A protein surface that mixes hydrocarbon with charged and polar groups poses a double problem: a partner must cover the nonpolar patches closely while replacing the hydrogen bonds that polar groups lose when water leaves. Here that surface spans helices, strands and loops of a bacterial cyclic-phosphate processing receiver domain, and the binder is a nanobody. All structures and changes in binding are computed, not measured.

Target sequence: MKIFLDDERVPPKDWTLVRWPNEAIELLKTEKVSIISLDHDLGNDEKGTGYDVILWIEEAVATTNYDPPQILVHSANTSARQKMQAGILNINRLLKLRA

Starting nanobody: QVQLQESGGGLVQAGGSLRLSCAASGSTSSIFEVGWYRQAPGKEREQVAGIFSGGTTYYADSVKGRFTISRDNDTVYLQMNSLKPEDTAVYYCAATVIGSGRYVTPEEYWGQGTQVTVSS

Predicted starting complex, target first:
């Protein structure tokens, strides 16, 4: 399963559109997701951002044997992209330590 | 690896048109998205358009109806119509690449930028 977290964009063909971070996280818990692409700004920061998904994956990798998907970022917000990419690098570091 | 070469920038009168090109070479089959970004002096870089490998497009609200992104093989175009002085910026193309699956870090490749100047 490939999931696309966004509030406005049409997803690529054969990708599942998800609106909110909690919906993405519920799918990630199934461990059937192979690739996820994250927007950051979802129109209501009190309902969360794409960064919340990265934080959830980081915690899951840090505290369990969770096998994360490949993580892509498609946010138009440049400073958010940099923050999200730094989070993804930390997840990679945690994965290397488990091995 | 992916190399990106931008072209087509220049000086144009308000209301005019320009067509930017982004030629991709290297491992282009792994590209997930090609985006066009712009940065005006003193402002943050913003994405104005994007095209995904399956052909789906994205546009920022500030350019909807005026800009069109398209792809022909390994070249991505940005057609810019009804240009305004506010569109003056350095325009960059960038490619996001799907990795091999052992690393969760996205790979991004950027062009060198091309100047677009819209005079009133």
């Amino acid at each position: 399963m490939k999931i696309f977290l966004d509030d406005e964009r049409v997803p690529p063909k054969d990708w599942t559109l998800v609106r909110w971070p909690n919906e993405a996280i519920e799918l990630l818990k199934t461990e059937k997701v192979s690739i996820i692409s994250l927007d950051h700004d979802l129109g209501n920061d009190e309902k969360g951002t794409g960064y919340d998904v990265i934080l959830w994956i980081e915690e899951a990798v840090a505290t369990t044997n969770y096998d994360p998907p490949q993580i892509l970022v498609h946010s138009a917000n440049t400073s958010a992209r940099q923050k999200m990419q730094a989070g993804i690098l930390n997840i990679n570091r945690l994965l290397k330590l488990r091995a | 690896q992916v190399q990106l070469q931008e072209s087509g920038g220049g000086l144009v009168q308000a209301g005019g048109s320009l067509r930017l090109s982004c030629a991709a070479s290297g491992s282009t089959s792994s590209i997930f998205e090609v985006g066009w970004y712009r940065q005006a002096p003193g402002k943050e870089r913003e994405q104005v358009a994007g095209i995904f490998s399956g052909g789906t497009t994205y546009y920022a609200d500030s350019v909807k109806g005026r800009f069109t992104i398209s792809r022909d093989n390994d070249t991505v175009y940005l057609q810019m119509n009804s240009l305004k002085p506010e569109d003056t910026a350095v325009y960059y193309c960038a490619a996001t690449v799907i990795g091999s699956g052992r690393y969760v870090t996205p790979e991004e490749y950027w062009g060198q930028g091309t100047q677009v100047t819209v005079s009133s």

Numbering runs sequentially along each chain rather than by an antibody scheme, and substitutions always belong to the binder. Initially, F32 in its CDR1 loop rests against target P12, W15, S37 and L72. CDR2 covers target F4, R9, V10 and P12, while CDR3 reaches target Q70, I71 and the helical surface from R81 to K96.

## Candidate 1: positions 54, 58 and 105

One would expect the G54S/Y58F/T105S variant to bind more weakly than the starting design. Originally, in CDR2, G54 has no persistent contact and Y58 lies against target R9; in CDR3, T105 hydrogen-bonds to target N92. The variant has no reliably modelled pose, so the loss cannot be traced to any one substitution. The starting design stays.

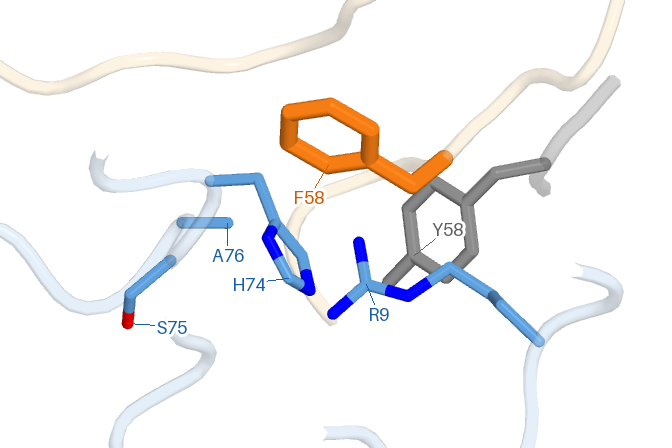
Y58F near target R9, H74, S75 and A76, with the old side chain gray, the new one orange and target residues blue. Throughout, dashed lines are the polar contacts of just the one model drawn; the text goes by what most predictions agree on, which may be fewer bonds.

## Candidate 2: positions 101, 103 and 106

For G101N/Y103S/P106W, all in CDR3, the model expects binding to stay about level. N101 loses glycine's marginal contact with target Q70, and S103 gives up tyrosine's packing on target K96. W106 extends proline's contact with target I88 to L72, V73 and Q85, but binder V104 leaves target I71 and I88. Gains and losses may cancel, and the substitutions are not kept.

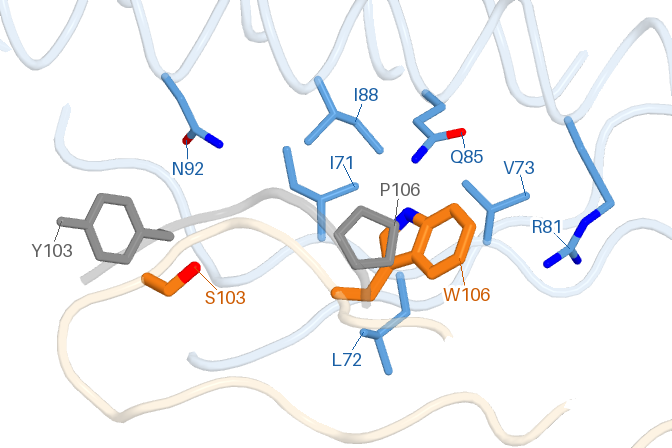
P106W and Y103S with target I71, L72, V73, Q85, I88 and N92.

## Candidate 3: positions 52, 58 and 101

Applied to the starting binder, F52W/Y58F/G101S is predicted to be detrimental to binding. Before the change, F52 in CDR2 contacts target F4 and P12, Y58 meets target R9, and G101 grazes target Q70. Tryptophan could crowd the space at 52, but no dependable pose emerges to test that idea. The variant is dropped.

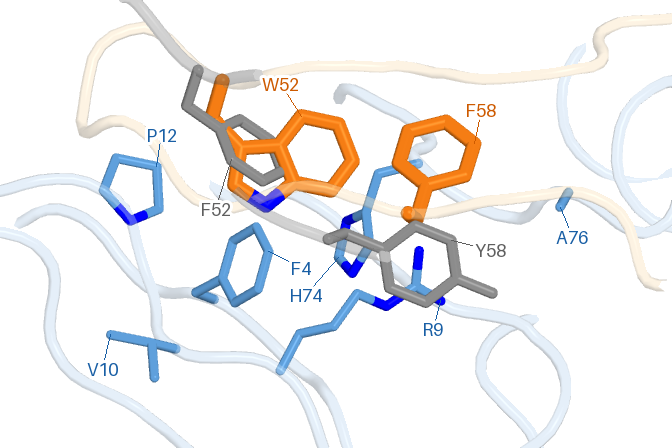
F52W and Y58F near target F4, R9, P12 and H74.

## Candidate 4: positions 52, 58 and 105

Predicted affinity for the F52V/Y58F/T105S variant goes up greatly, and the pose shifts. The smaller V52 keeps contact with target P12 but not F4. Position 58, now lacking its hydroxyl, moves from target R9 to H74, S75 and A76, while S105 preserves the hydrogen bond to target N92. Binder T56 gains a hydrogen bond to the target V10 backbone, and framework Q47 gains one to target R81, although binder R45 loses its backbone bond to target T78.

Less bulk at 52 may let CDR2 settle differently, but no variant isolates that substitution. All three are carried forward as the best design so far.

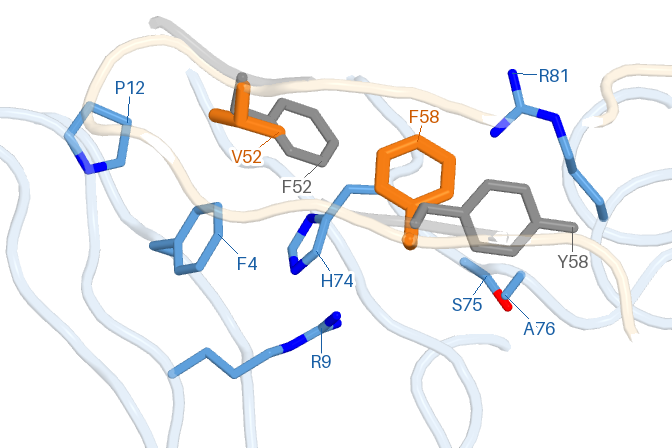
Y58F and F52V with target F4, R9, P12, H74, S75 and A76, the old binder laid onto the new pose.

## Candidate 5: positions 32, 101 and 105

One would expect F32G/G101N/S105D to bind far more weakly than the best design so far. Glycine removes the ring that covers target P12, W15, S37 and L72, asparagine enlarges a position that only brushes target Q70, and aspartate puts a charge where serine bonds to target N92. No trustworthy pose is found to separate these effects, and the variant is discarded.

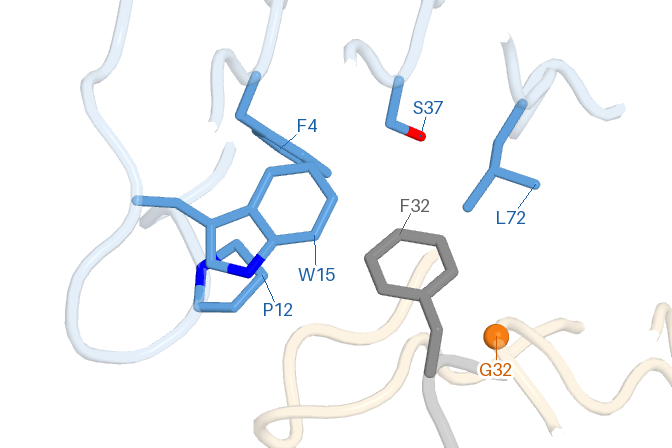
F32G beside target P12, W15, S37 and L72.

## Candidate 6: position 103

For Y103L, the model expects binding to fall sharply. In the current pose, tyrosine lies along target N92, L95 and K96, whereas leucine merely skims target Q70. Binder I98 also leaves target L72, and the S100 backbone loses its bond to target Q70. The broad ring probably braces CDR3 against the helix, although candidate 2 tolerated serine here in the earlier pose and alongside other changes. Y103 stays.

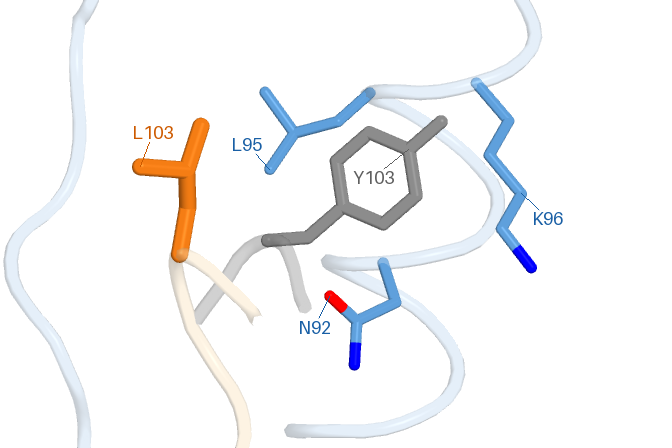
Y103L with target N92, L95 and K96.

## Candidate 7: position 54

Applied to this binder, G54T is predicted to weaken binding. Glycine hardly reaches target P12; threonine packs against it and hydrogen-bonds to the target V10 backbone. These added contacts do not explain the decline, though a branched side chain may strain the CDR2 turn. Threonine is not adopted.

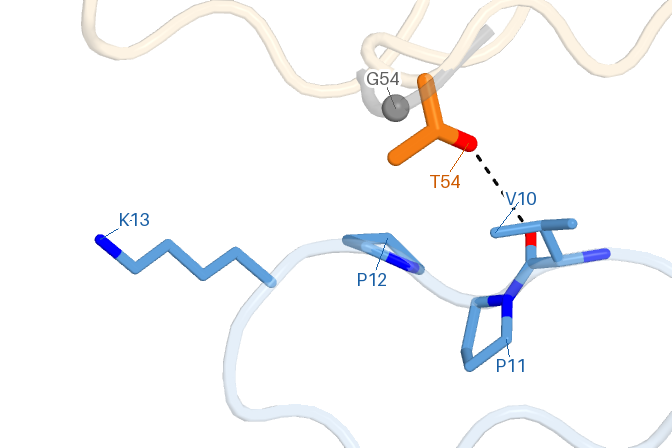
G54T beside target V10, P11, P12 and K13.

## Candidate 8: position 32

Predicted affinity for the F32R variant drops steeply, and no pose can be assigned with confidence. Phenylalanine fills a largely nonpolar patch formed by target P12, W15, S37 and L72. Arginine probably suits it poorly, since burying a charge without a compensating partner is costly. F32 is retained.

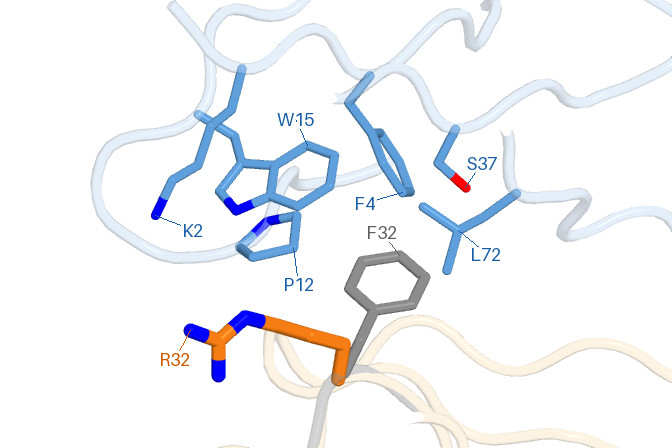
F32R near target F4, P12, W15, S37 and L72, the variant laid onto the earlier design's pose.

## Candidate 9: position 32

One would expect the F32W variant to bind much more weakly than the best design so far. Tryptophan touches the same target residues as phenylalanine, P12, W15, S37 and L72, but binder V52 loses contact with P12. That small difference hardly accounts for so large a loss; perhaps the wider ring holds neighboring CDR2 off the surface. Phenylalanine stays.

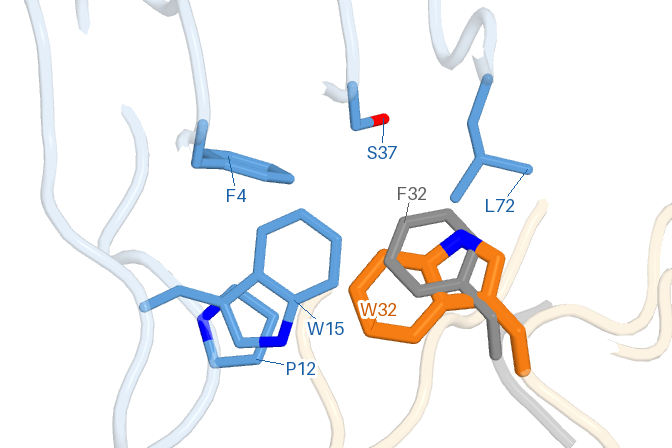
F32W with target F4, P12, W15, S37 and L72.

## Candidate 10: position 54

For G54S, the model expects binding to rise. Where glycine only grazes target P12, serine nestles against V10, P11 and P12 and hydrogen-bonds to the V10 backbone. Framework E46 also gains a bond to target T78. Threonine bonded to V10 too, so serine's advantage plausibly lies in supplying a hydroxyl without the extra methyl group.

G54S was part of the unsuccessful candidate 1, which still had F52, so its value may depend on its neighbors. It now joins the best design so far.

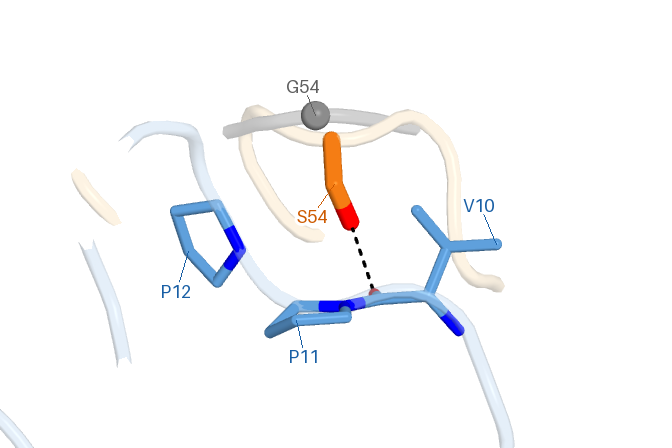
G54S against target V10, P11 and P12.

## Candidate 11: positions 32, 59 and 104

Applied to this binder, F32Q/Y59I/V104M is predicted to be highly detrimental, and the nanobody adopts a different pose. Q32 keeps target L72 and bonds to Q70 but abandons P12, W15 and S37. I59 in CDR2 loses tyrosine's faint contact with target A76.

In CDR3, V104 packs against target P68, P69, I71 and I91, while its backbone bonds to the I71 backbone and to N92. M104 meets only target R81. Disturbing two anchors together probably explains the loss, though their shares are unknown. Nothing is kept.

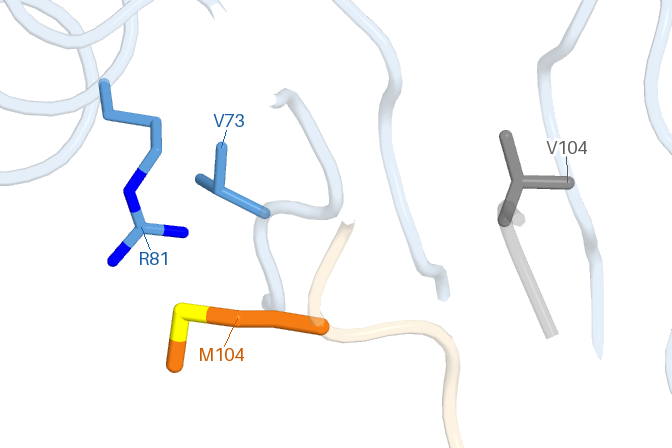
V104M with target V73 and R81, the old binder laid onto the new pose.

## Candidate 12: positions 53, 58 and 106

Predicted affinity for the S53Q/F58W/P106G variant goes far down. Position 53 in CDR2 remains peripheral. W58 keeps target A76 but trades H74 and S75 for R81, and G106 loses proline's packing on target Q70 and L72, probably along with some loop rigidity. In the shifted pose, binder E33 forms a salt bridge with target R81, but binder F32 leaves target P12 and W15. The trade appears unfavorable, and the set is rejected.

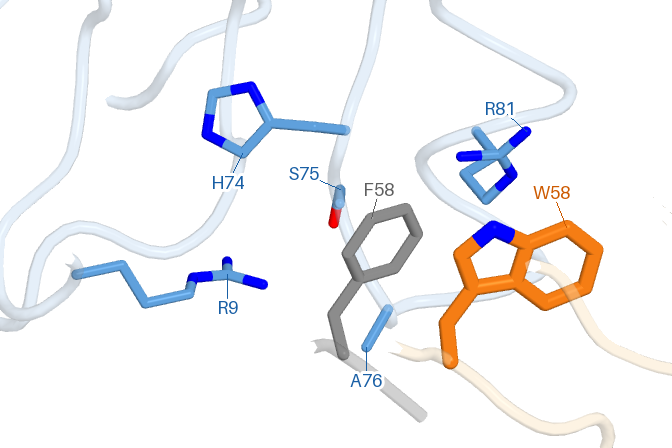
F58W with target H74, S75, A76 and R81.

## Candidate 13: position 54

One would expect the S54D variant to bind far more weakly than the best design so far. Aspartate exchanges serine's contacts with target V10, P11 and P12 for a salt bridge with R9. The pose shifts and binder E33 pairs with target R81, but binder F32 slips off target P12 and W15, and binder Y37 loses its bond to R81. Ion pairs near solvent often yield little net energy, which may be why these fail to compensate. Serine stays.

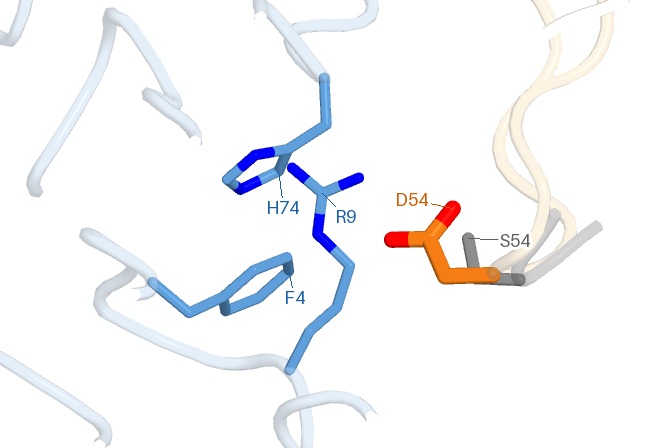
S54D with target F4, R9 and H74, the old binder laid onto the new pose.

## Candidate 14: position 105

For S105G, the model expects a large fall in binding. The hydrogen bond to target N92 disappears with the hydroxyl, and the glycine backbone bonds to target Q70 instead. Binder S100 loses its own bond to Q70, and binder Y103 moves from target L95 to L89. Serine seems to hold CDR3 in register, and it is retained.

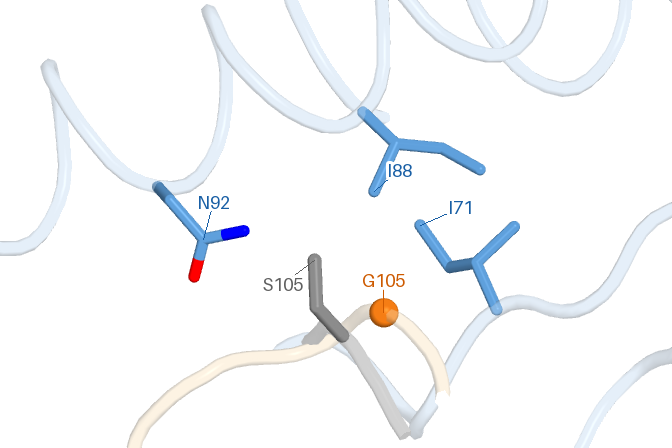
S105G near target I71, I88 and N92.

## Candidate 15: position 105

Applied to this binder, S105H is predicted to impair binding severely. Histidine rests against target N92 without serine's hydrogen bond, while binder Y103 loses N92 and binder S100 loses its bond to target Q70. Together with the glycine result, this suggests a need for a small, well-placed hydroxyl. S105 stays.

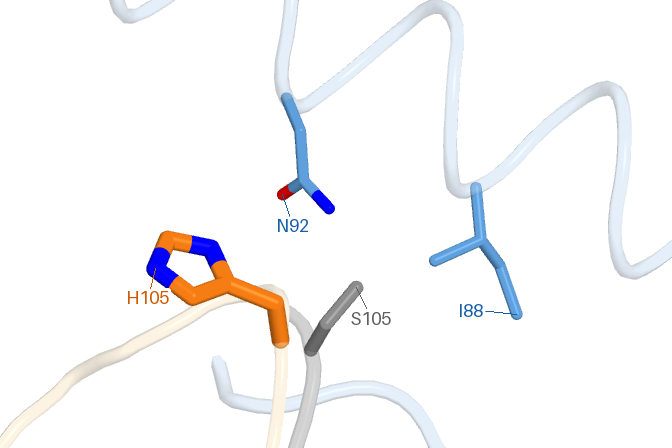
S105H beside target I88 and N92.

## Candidate 16: position 54

Predicted affinity for the S54L variant goes down markedly. Leucine touches target P12 but gives up V10 and P11, including the hydrogen bond. Binder F32 loses P12, and framework E46 and Q47 lose contacts with target T78 and R81, respectively. A bulky nonpolar group apparently unseats more than its own loop. Leucine is not adopted.

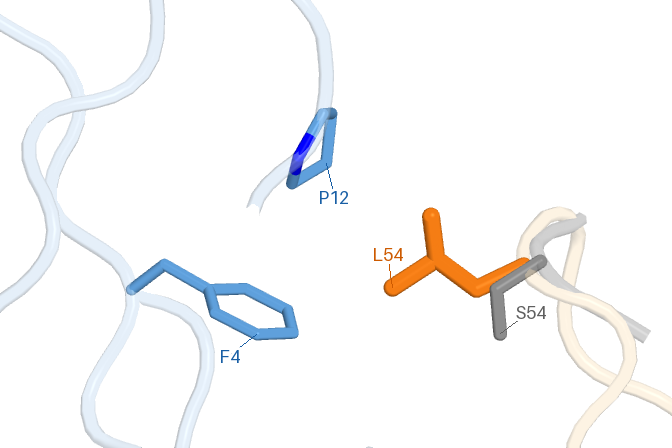
S54L with target F4 and P12, the old binder laid onto the new pose.

## What the target wants

The best design overall is candidate 10, carrying F52V/G54S/Y58F/T105S. It has a confidently modelled interface and is predicted to bind far more tightly than the starting nanobody.

Final sequence: QVQLQESGGGLVQAGGSLRLSCAASGSTSSIFEVGWYRQAPGKEREQVAGIVSSGTTFYADSVKGRFTISRDNDTVYLQMNSLKPEDTAVYYCAATVIGSGRYVSPEEYWGQGTQVTVSS

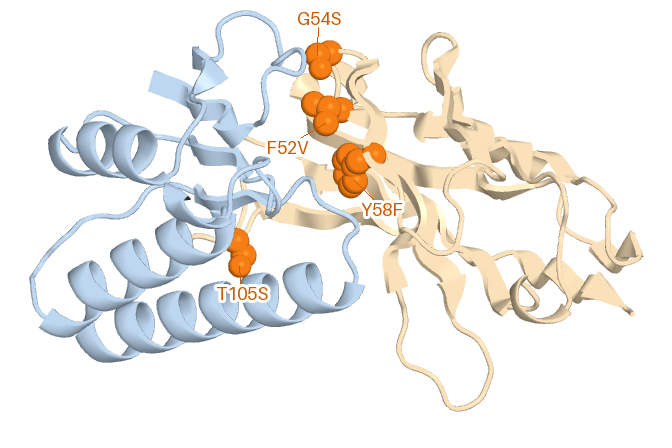
The whole final complex, with the target pale blue, the binder pale orange and side chains that differ from the start as orange spheres.

The predictions favor phenylalanine at binder position 32, over target P12, W15, S37 and L72, and tyrosine at 103, along target N92, L95 and K96. They favor small hydroxyl side chains at two polar sites: S54 for the target V10 backbone and S105 for target N92.

Compact V52 near target F4 and P12, F58 on target H74 to A76, and V104 and P106 around target Q70 to L72 complete the packing, though none was varied alone. Framework Y37, E46 and Q47 add hydrogen bonds to target R81 and T78.

The predictions argue against charge or extra bulk at 32 and 54, leucine at 103, and loss of the hydroxyl at 105. On this surface, they favor a close fit that preserves neighboring contacts over larger side chains or new salt bridges that displace them.